Tuning an antibody Fv against a HicA family toxin

The target was a HicA family addiction module toxin from an unclassified Parcubacteria group organism: MQPDIPSDCSQKRFLKACKKAGLIIDYYGGKGSHAKAIDPKTNQFITVQNKLHRIIIKEKIKILNAWGYIISL

The starting Fv, with heavy (HC) and light (LC) chains each numbered sequentially, was: VH: QVQLQESGPGLVKPSETLSLTCTVSGGSINNRYEFWGWIRQPPGKGLEWIGSINLRGITFYNPSLKSRVTISVDTSKNQFSLKMNSMTAADTAVYYCARAGPPNGGYLTPVGSLPFDYWGQGTLVTVSS VL: QSALTQPPSVSGAPGQRVAISCTGSSANIDSGNFVHWYQQLPRTAPKLLIYGNNKRPSGVPDRFSGSQSGTSASLVITGLQPEDEADYFCQSYHDDFLNKVFGTGTKVTVL

The predicted pose of the binder on its target:
């Protein structure tokens, strides 16, 4: 079941949900910086932009679902 | 030792649907971190990624083709497939199937970083009236 | 998404060095994304030549090397051999949408 993406989903909210799902979060500081949500089983990561549009969030959740993570926003 | 082989018709009429199947041997579609892709190459031209799928049916498509492309997987047959609607002469190309993987467990890598390490031999699809 | 830009052709005599550029943007190459290179001999499928900017798969001669800087990547062939005459494609991806993007391709001619 695909999650309903809230209109107010911030980078912080998305990263919190990733961490709860079991991903390792590497917080990157600075303007325009990207955080990383890291799959500890493979060391593969997605980047999570400071500004997140609904479409981008949906695509990133598809990746995490492909790895077997379920994201609750 | 992984081998991929494309199969399907080599001739398609304009406006009809292309249907191709890739059969995997010497390995299995059994790892959710590997992706299985379709790439095409018009004669004398470059490579264009069409889309990819994993064993759980999670798909990613080239945005320029997404409206008319469907990729599916059948793990019981060790196969994945391409359907492309509304074919035109511009779609004449050699169609390849390929594997993107396996994941590197030693280095921190971006998700899209997996190379296409195994390719089928390709099948020419001609769209002609 | 636009293809990555490569020169249409480069040439060299046997034993010489040739370099192939692959130019993208901050959305693909410069965002920390890896670049891969494929060799395509005439009428054959592409073959992985370089992955992760600069790593060679087993069986690829060490005269092939890759690098990445900014929005560009480079494939270098030293000690050019007649069998290196082929088409070469770079490939990267867009981090947000996993759009695989190939370069326009470069034909290497051995004189």

All structures and binding changes below were predicted by computer, and none was measured.

The first step was HC R56L + P110T. R56, in CDR-H2, grazed target N65 and A66, while P110, in CDR-H3, rested on target F45. The pair was computed to be roughly neutral, and the starting design remained the baseline. T110 still met F45, but the pose shifted. HC L108 lost its packing, while contacts formed elsewhere, including LC F34 against F45. Gains and losses may have cancelled.

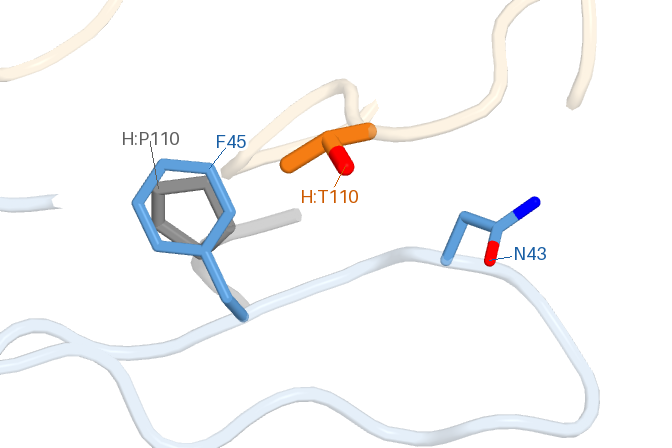
HC P110T near target N43 and F45, with the old binder overlaid on the new pose (old side chain gray, new orange, target residues blue). In every panel, a dashed line is a polar contact in that particular model; some don't hold up in repeat predictions, and the text doesn't count them.

Next came HC R32W + P110V. R32, in CDR-H1, lay against target W67 and hydrogen-bonded to its backbone, near the like-charged target K41; P110 touched F45. This was computed to be unfavorable. The complex could not be placed reliably, so neither substitution could be singled out.

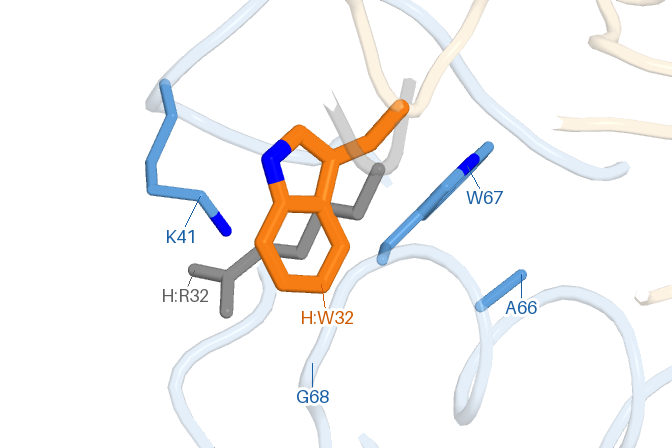
HC R32W with target K41, A66, W67 and G68.

HC Y33F + LC D95A removed two polar groups. Y33 hydrogen-bonded to target D39 and packed against T42 and W67, and D95, in CDR-L3, hydrogen-bonded to target T47. The step was computed to be unfavorable, with no dependable binding geometry. Neither new side chain could make the old hydrogen bond, a possible cause.

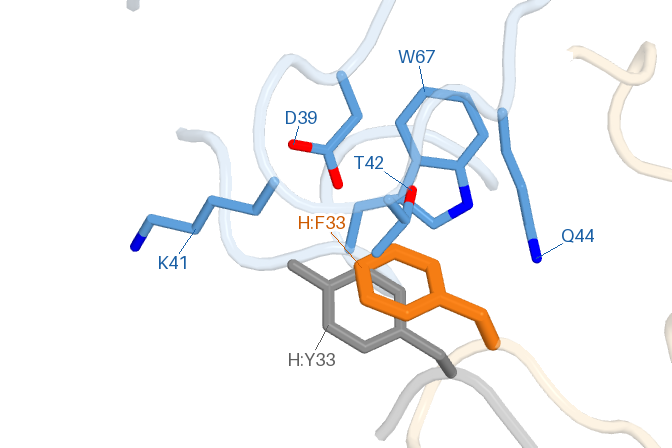
HC Y33F with target D39, K41, T42, Q44 and W67.

In HC N104D + LC D96G, the old asparagine only brushed target T42, whereas the aspartate hydrogen-bonded to target Q49. The computed effect was unfavorable, and the docking became uncertain. Glycine offered Q49 no side chain and may have loosened CDR-L3.

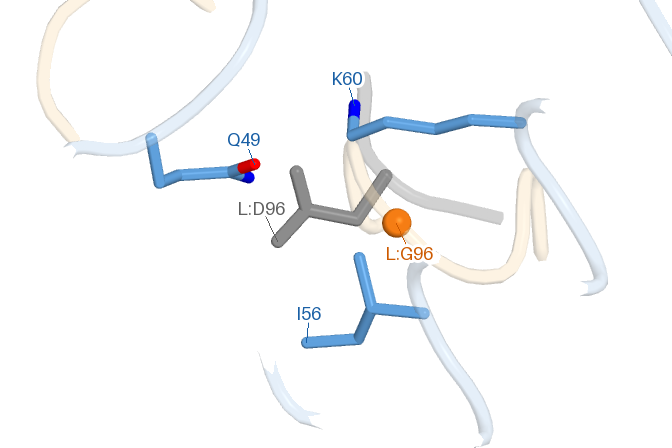
LC D96G with target Q49, I56 and K60.

HC F60K + L114N replaced a CDR-H2 ring lying on target K62 and I63, along with a leucine at the edge of target Q44. Together they were computed to be unfavorable. No trustworthy structure emerged, but a lysine beside K62 would plausibly have traded nonpolar packing for repulsion.

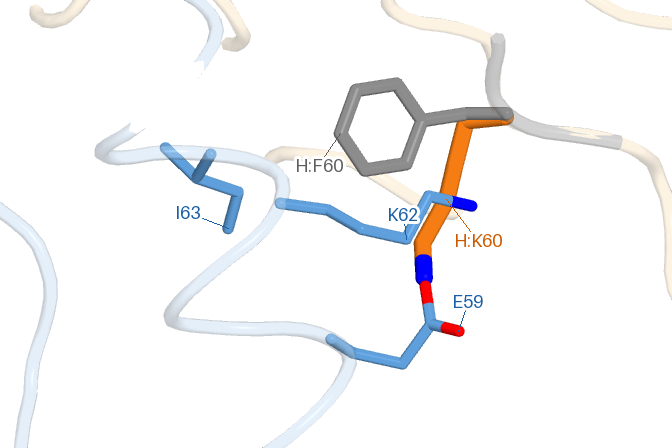
HC F60K overlaid on the earlier pose, near target E59, K62 and I63.

LC D95H + D96F put rings in place of the aspartates bonded to target T47 and Q49. This step was computed to be unfavorable and left the pose unresolved. That polar patch may have suited small hydrogen-bond acceptors better.

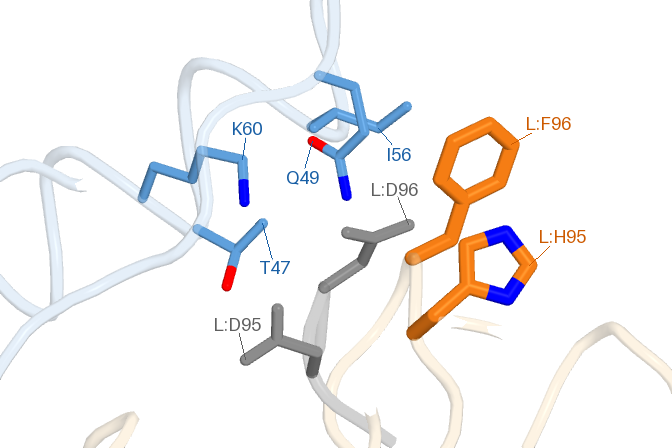
LC D95H + D96F with target T47, Q49, I56 and K60.

HC G105K + Y107R changed two CDR-H3 residues that had only glancing contact with the target, G105 at T42 and Y107 at T42 and N43. The pair was computed to be strongly favorable and became the baseline. K105 packed against target K41 and T42, and its backbone hydrogen-bonded to N43, while R107 stayed peripheral. HC Y33, R56 and I58 gained packing on target D39, G68 and N65, respectively. The new contacts suggested a better-seated loop rather than charge pairing, although the two contributions could not be separated.

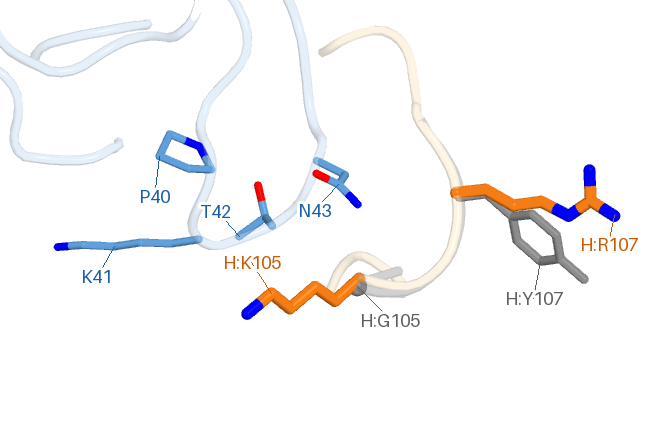
HC G105K + Y107R with target P40, K41, T42 and N43.

On this baseline, HC P103A + L114V trimmed a proline touching target T42 and Q44 and a leucine skimming Q44. The result was computed to be unfavorable. A103 kept only Q44, V114 made no lasting contact, and HC Y33 lost its hold on D39. The smaller side chains probably supported the interface less well.

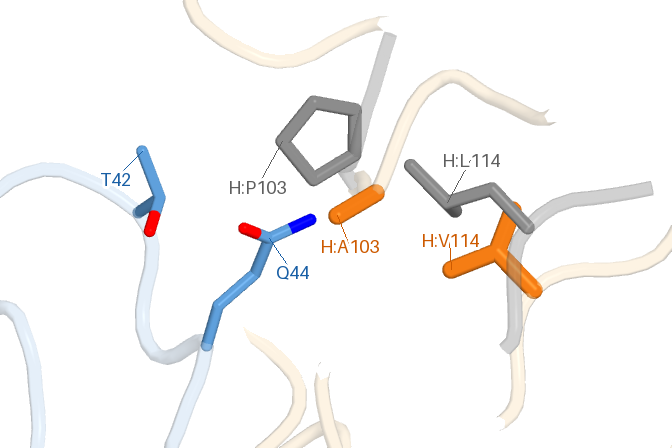
HC P103A + L114V with target T42 and Q44.

HC Y33F + L108N followed. Y33 bonded to target D39 and touched T42 and W67, while L108 lay across target I38, N43 and F45. The combination was computed to be strongly unfavorable, and no reliable complex was obtained. Asparagine was likely a poor partner for the nonpolar I38 and F45, though the missing hydroxyl at HC 33 may also have mattered.

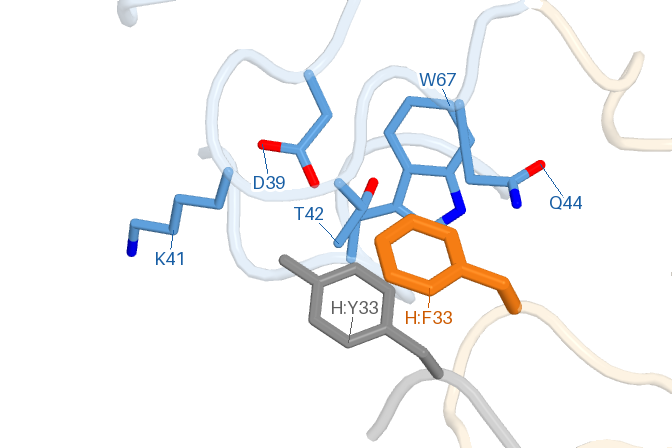
HC Y33F with target D39, K41, T42, Q44 and W67.

HC R32N + F60T shortened the residues contacting target W67 and the K62/I63 surface, respectively. A large unfavorable change was computed. N32 merely grazed target A66, T60 lost steady contact, and HC N54 lost its bond to the A66 backbone. Both replacements seemed too short to hold the target helix.

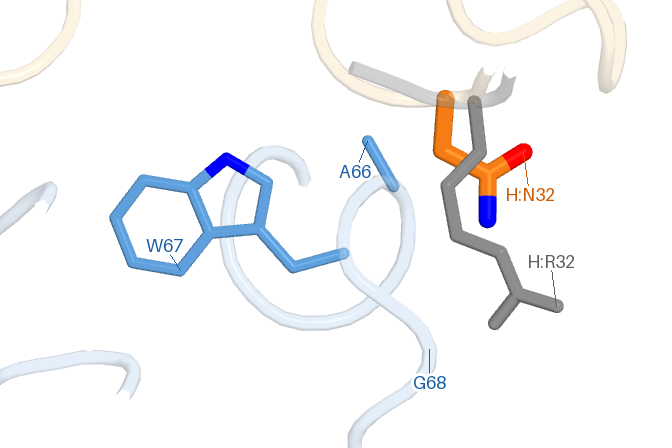
HC R32N with target A66, W67 and G68.

HC F60Y + K105N added a hydroxyl to the ring on target K62 and I63 and replaced the lysine engaging K41, T42 and N43. This was computed to be unfavorable. Y60 kept K62 but lost I63, and N105 no longer held the target. Either loss could have accounted for the decline.

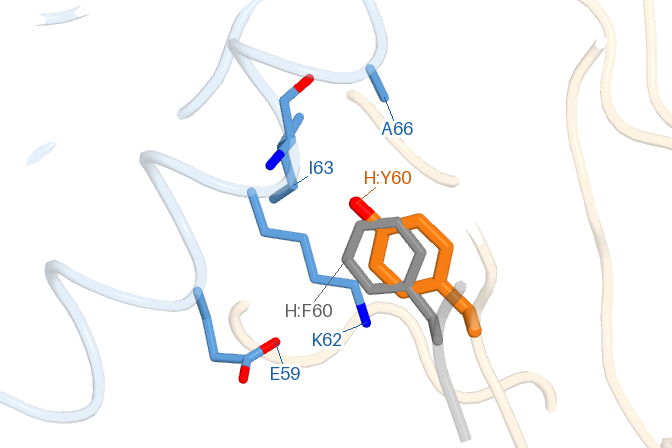
HC F60Y with target E59, K62, I63 and A66.

HC R32Y + LC L98I altered the arginine on target W67 and the leucine on target I63. The step was computed to be strongly unfavorable, with the binding mode left in doubt. Tyrosine may have been unable to reproduce arginine's bond to the W67 backbone, or isoleucine may have fitted poorly.

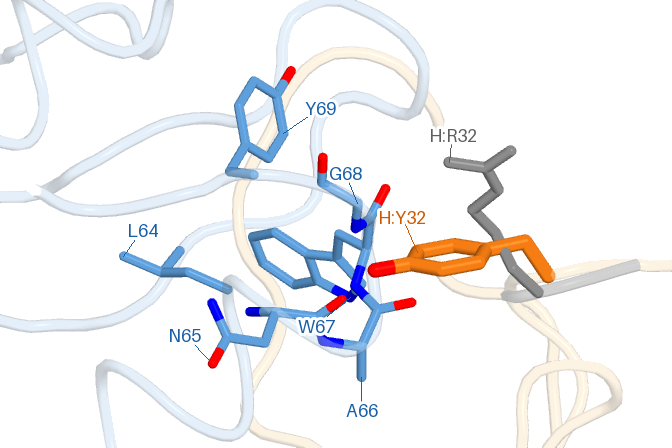
HC R32Y overlaid on the earlier pose, near target L64 through Y69.

HC L108Q + LC L98I exchanged two leucines, the first on target I38, N43 and F45 and the second on I63. Here too the computed effect was strongly unfavorable, and the pose was unreliable. Glutamine brought a polar amide to a largely nonpolar patch, but L98I, shared with the previous step, was also suspect.

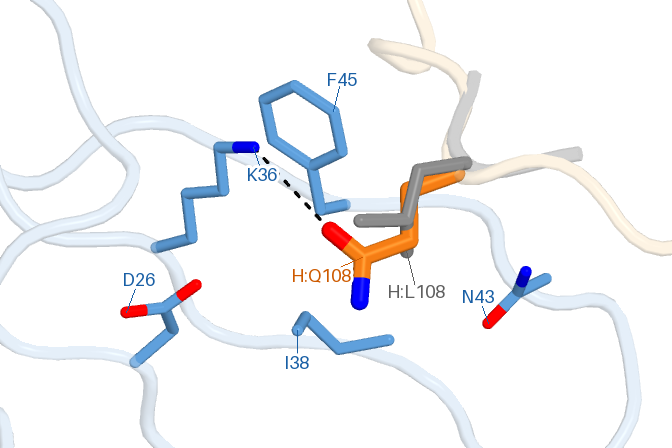
HC L108Q with target D26, K36, I38, N43 and F45.

HC Y33D + L108I revisited the tyrosine bonded to target D39 and the leucine over I38 and F45. The pair was computed to be strongly unfavorable and gave no convincing complex. Isoleucine preserved hydrophobicity, so its branching near the backbone may have been the problem, or the short aspartate may have been ill-suited to the site.

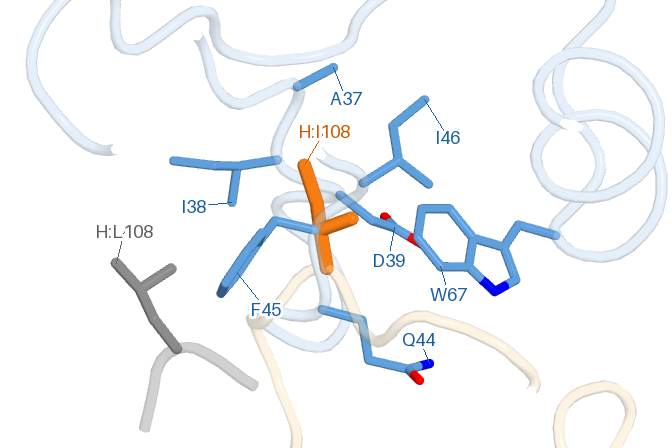
HC L108I overlaid on the earlier pose, near target A37, I38, D39, Q44, F45, I46 and W67.

HC V111I + LC D96E added one carbon at each site. V111 paired backbones with target F45 and nestled among F45, I46, I63 and W67. D96 bonded to target Q49, touched I56 and formed a salt bridge with K60. These substitutions were computed to be unfavorable. I111 retained all of valine's contacts, but E96 lost the salt bridge, and CDR-H2 lost packing on target N65 and G68. The longer acid may have been misaligned with K60.

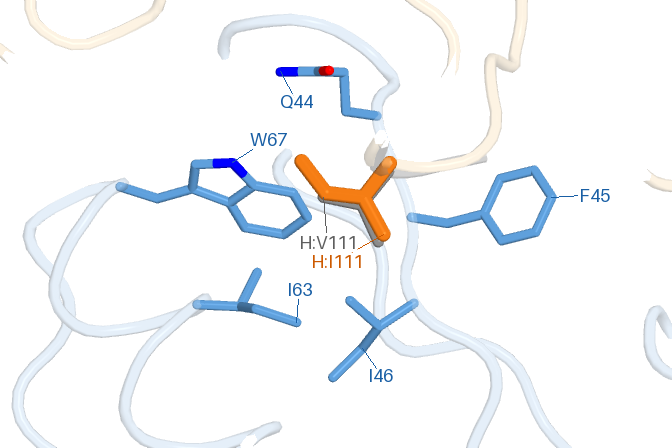
HC V111I with target Q44, F45, I46, I63 and W67.

HC F60W + T109F enlarged the ring on target K62 and I63 and a threonine whose backbone paired with target N43 and F45. The outcome was computed to be unfavorable. W60 additionally reached A66 and F109 reached Q44, yet HC Y33 lost D39 and HC R56 lost G68. Extra bulk apparently added local contact at the expense of the wider fit.

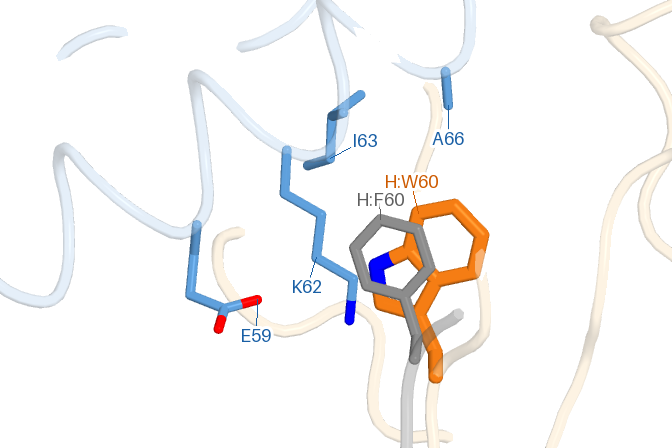
HC F60W with target E59, K62, I63 and A66.

HC Y33E + G101S replaced the tyrosine on target D39, T42 and W67 and a glycine with no stable target contact. The step was computed to be favorable and became the baseline. E33 touched T42 and made a backbone hydrogen bond to Q44, while S101 stayed off the target. HC R32 gave up packing on W67 but gained a salt bridge to D39 and packing on K41 and T42. That rearrangement may have driven the gain. Tyrosine was thus dispensable in this setting, though the contacts did not explain why the aspartate variant had fared so differently.

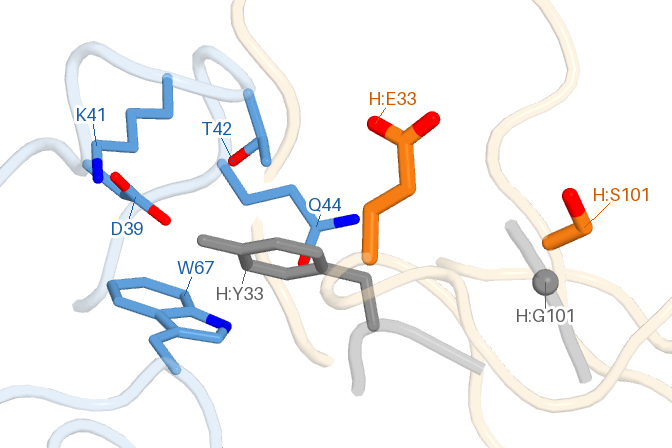
HC Y33E + G101S with target D39, K41, T42, Q44 and W67.

The best design carried HC Y33E + G101S + G105K + Y107R. It had a confidently predicted interface and was computed to be far more favorable than the start: VH: QVQLQESGPGLVKPSETLSLTCTVSGGSINNREEFWGWIRQPPGKGLEWIGSINLRGITFYNPSLKSRVTISVDTSKNQFSLKMNSMTAADTAVYYCARASPPNKGRLTPVGSLPFDYWGQGTLVTVSS VL: QSALTQPPSVSGAPGQRVAISCTGSSANIDSGNFVHWYQQLPRTAPKLLIYGNNKRPSGVPDRFSGSQSGTSASLVITGLQPEDEADYFCQSYHDDFLNKVFGTGTKVTVL

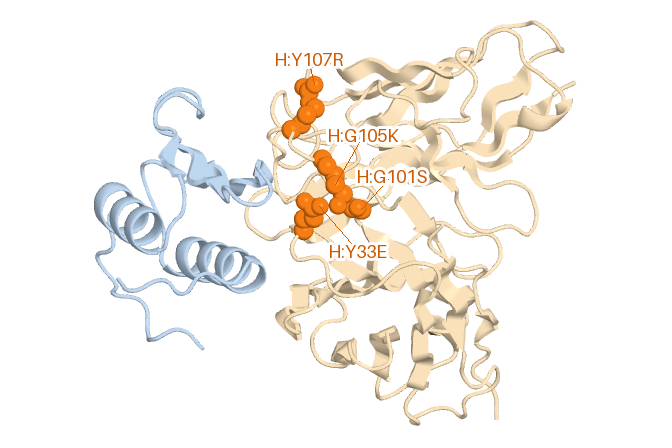
The whole final complex, with the target pale blue, the binder pale orange and the changed side chains as orange spheres.

For this target, the predictions favored backbone pairing between HC T109 and V111 and the target strand at N43 and F45, flanked by nonpolar packing. That meant leucine at HC 108 over I38 and F45, valine at HC 111 against I63 and W67, and phenylalanine at HC 60 and leucine at LC 98 on the helix around I63. Among polar contacts, they favored arginine at HC 32 for target D39 and the W67 backbone, and aspartates at LC 95 and 96 for T47, Q49 and K60.

The predicted gains came beside target D39 to Q44, from lysine and arginine at HC 105 and 107 and from glutamate at HC 33 with serine at HC 101. Because substitutions came in pairs, every single-position preference remained an inference. The predictions argued against polar replacements on the nonpolar patches, shortening the side chains that reached the helix, and assuming that a larger or chemically similar residue would fit as well.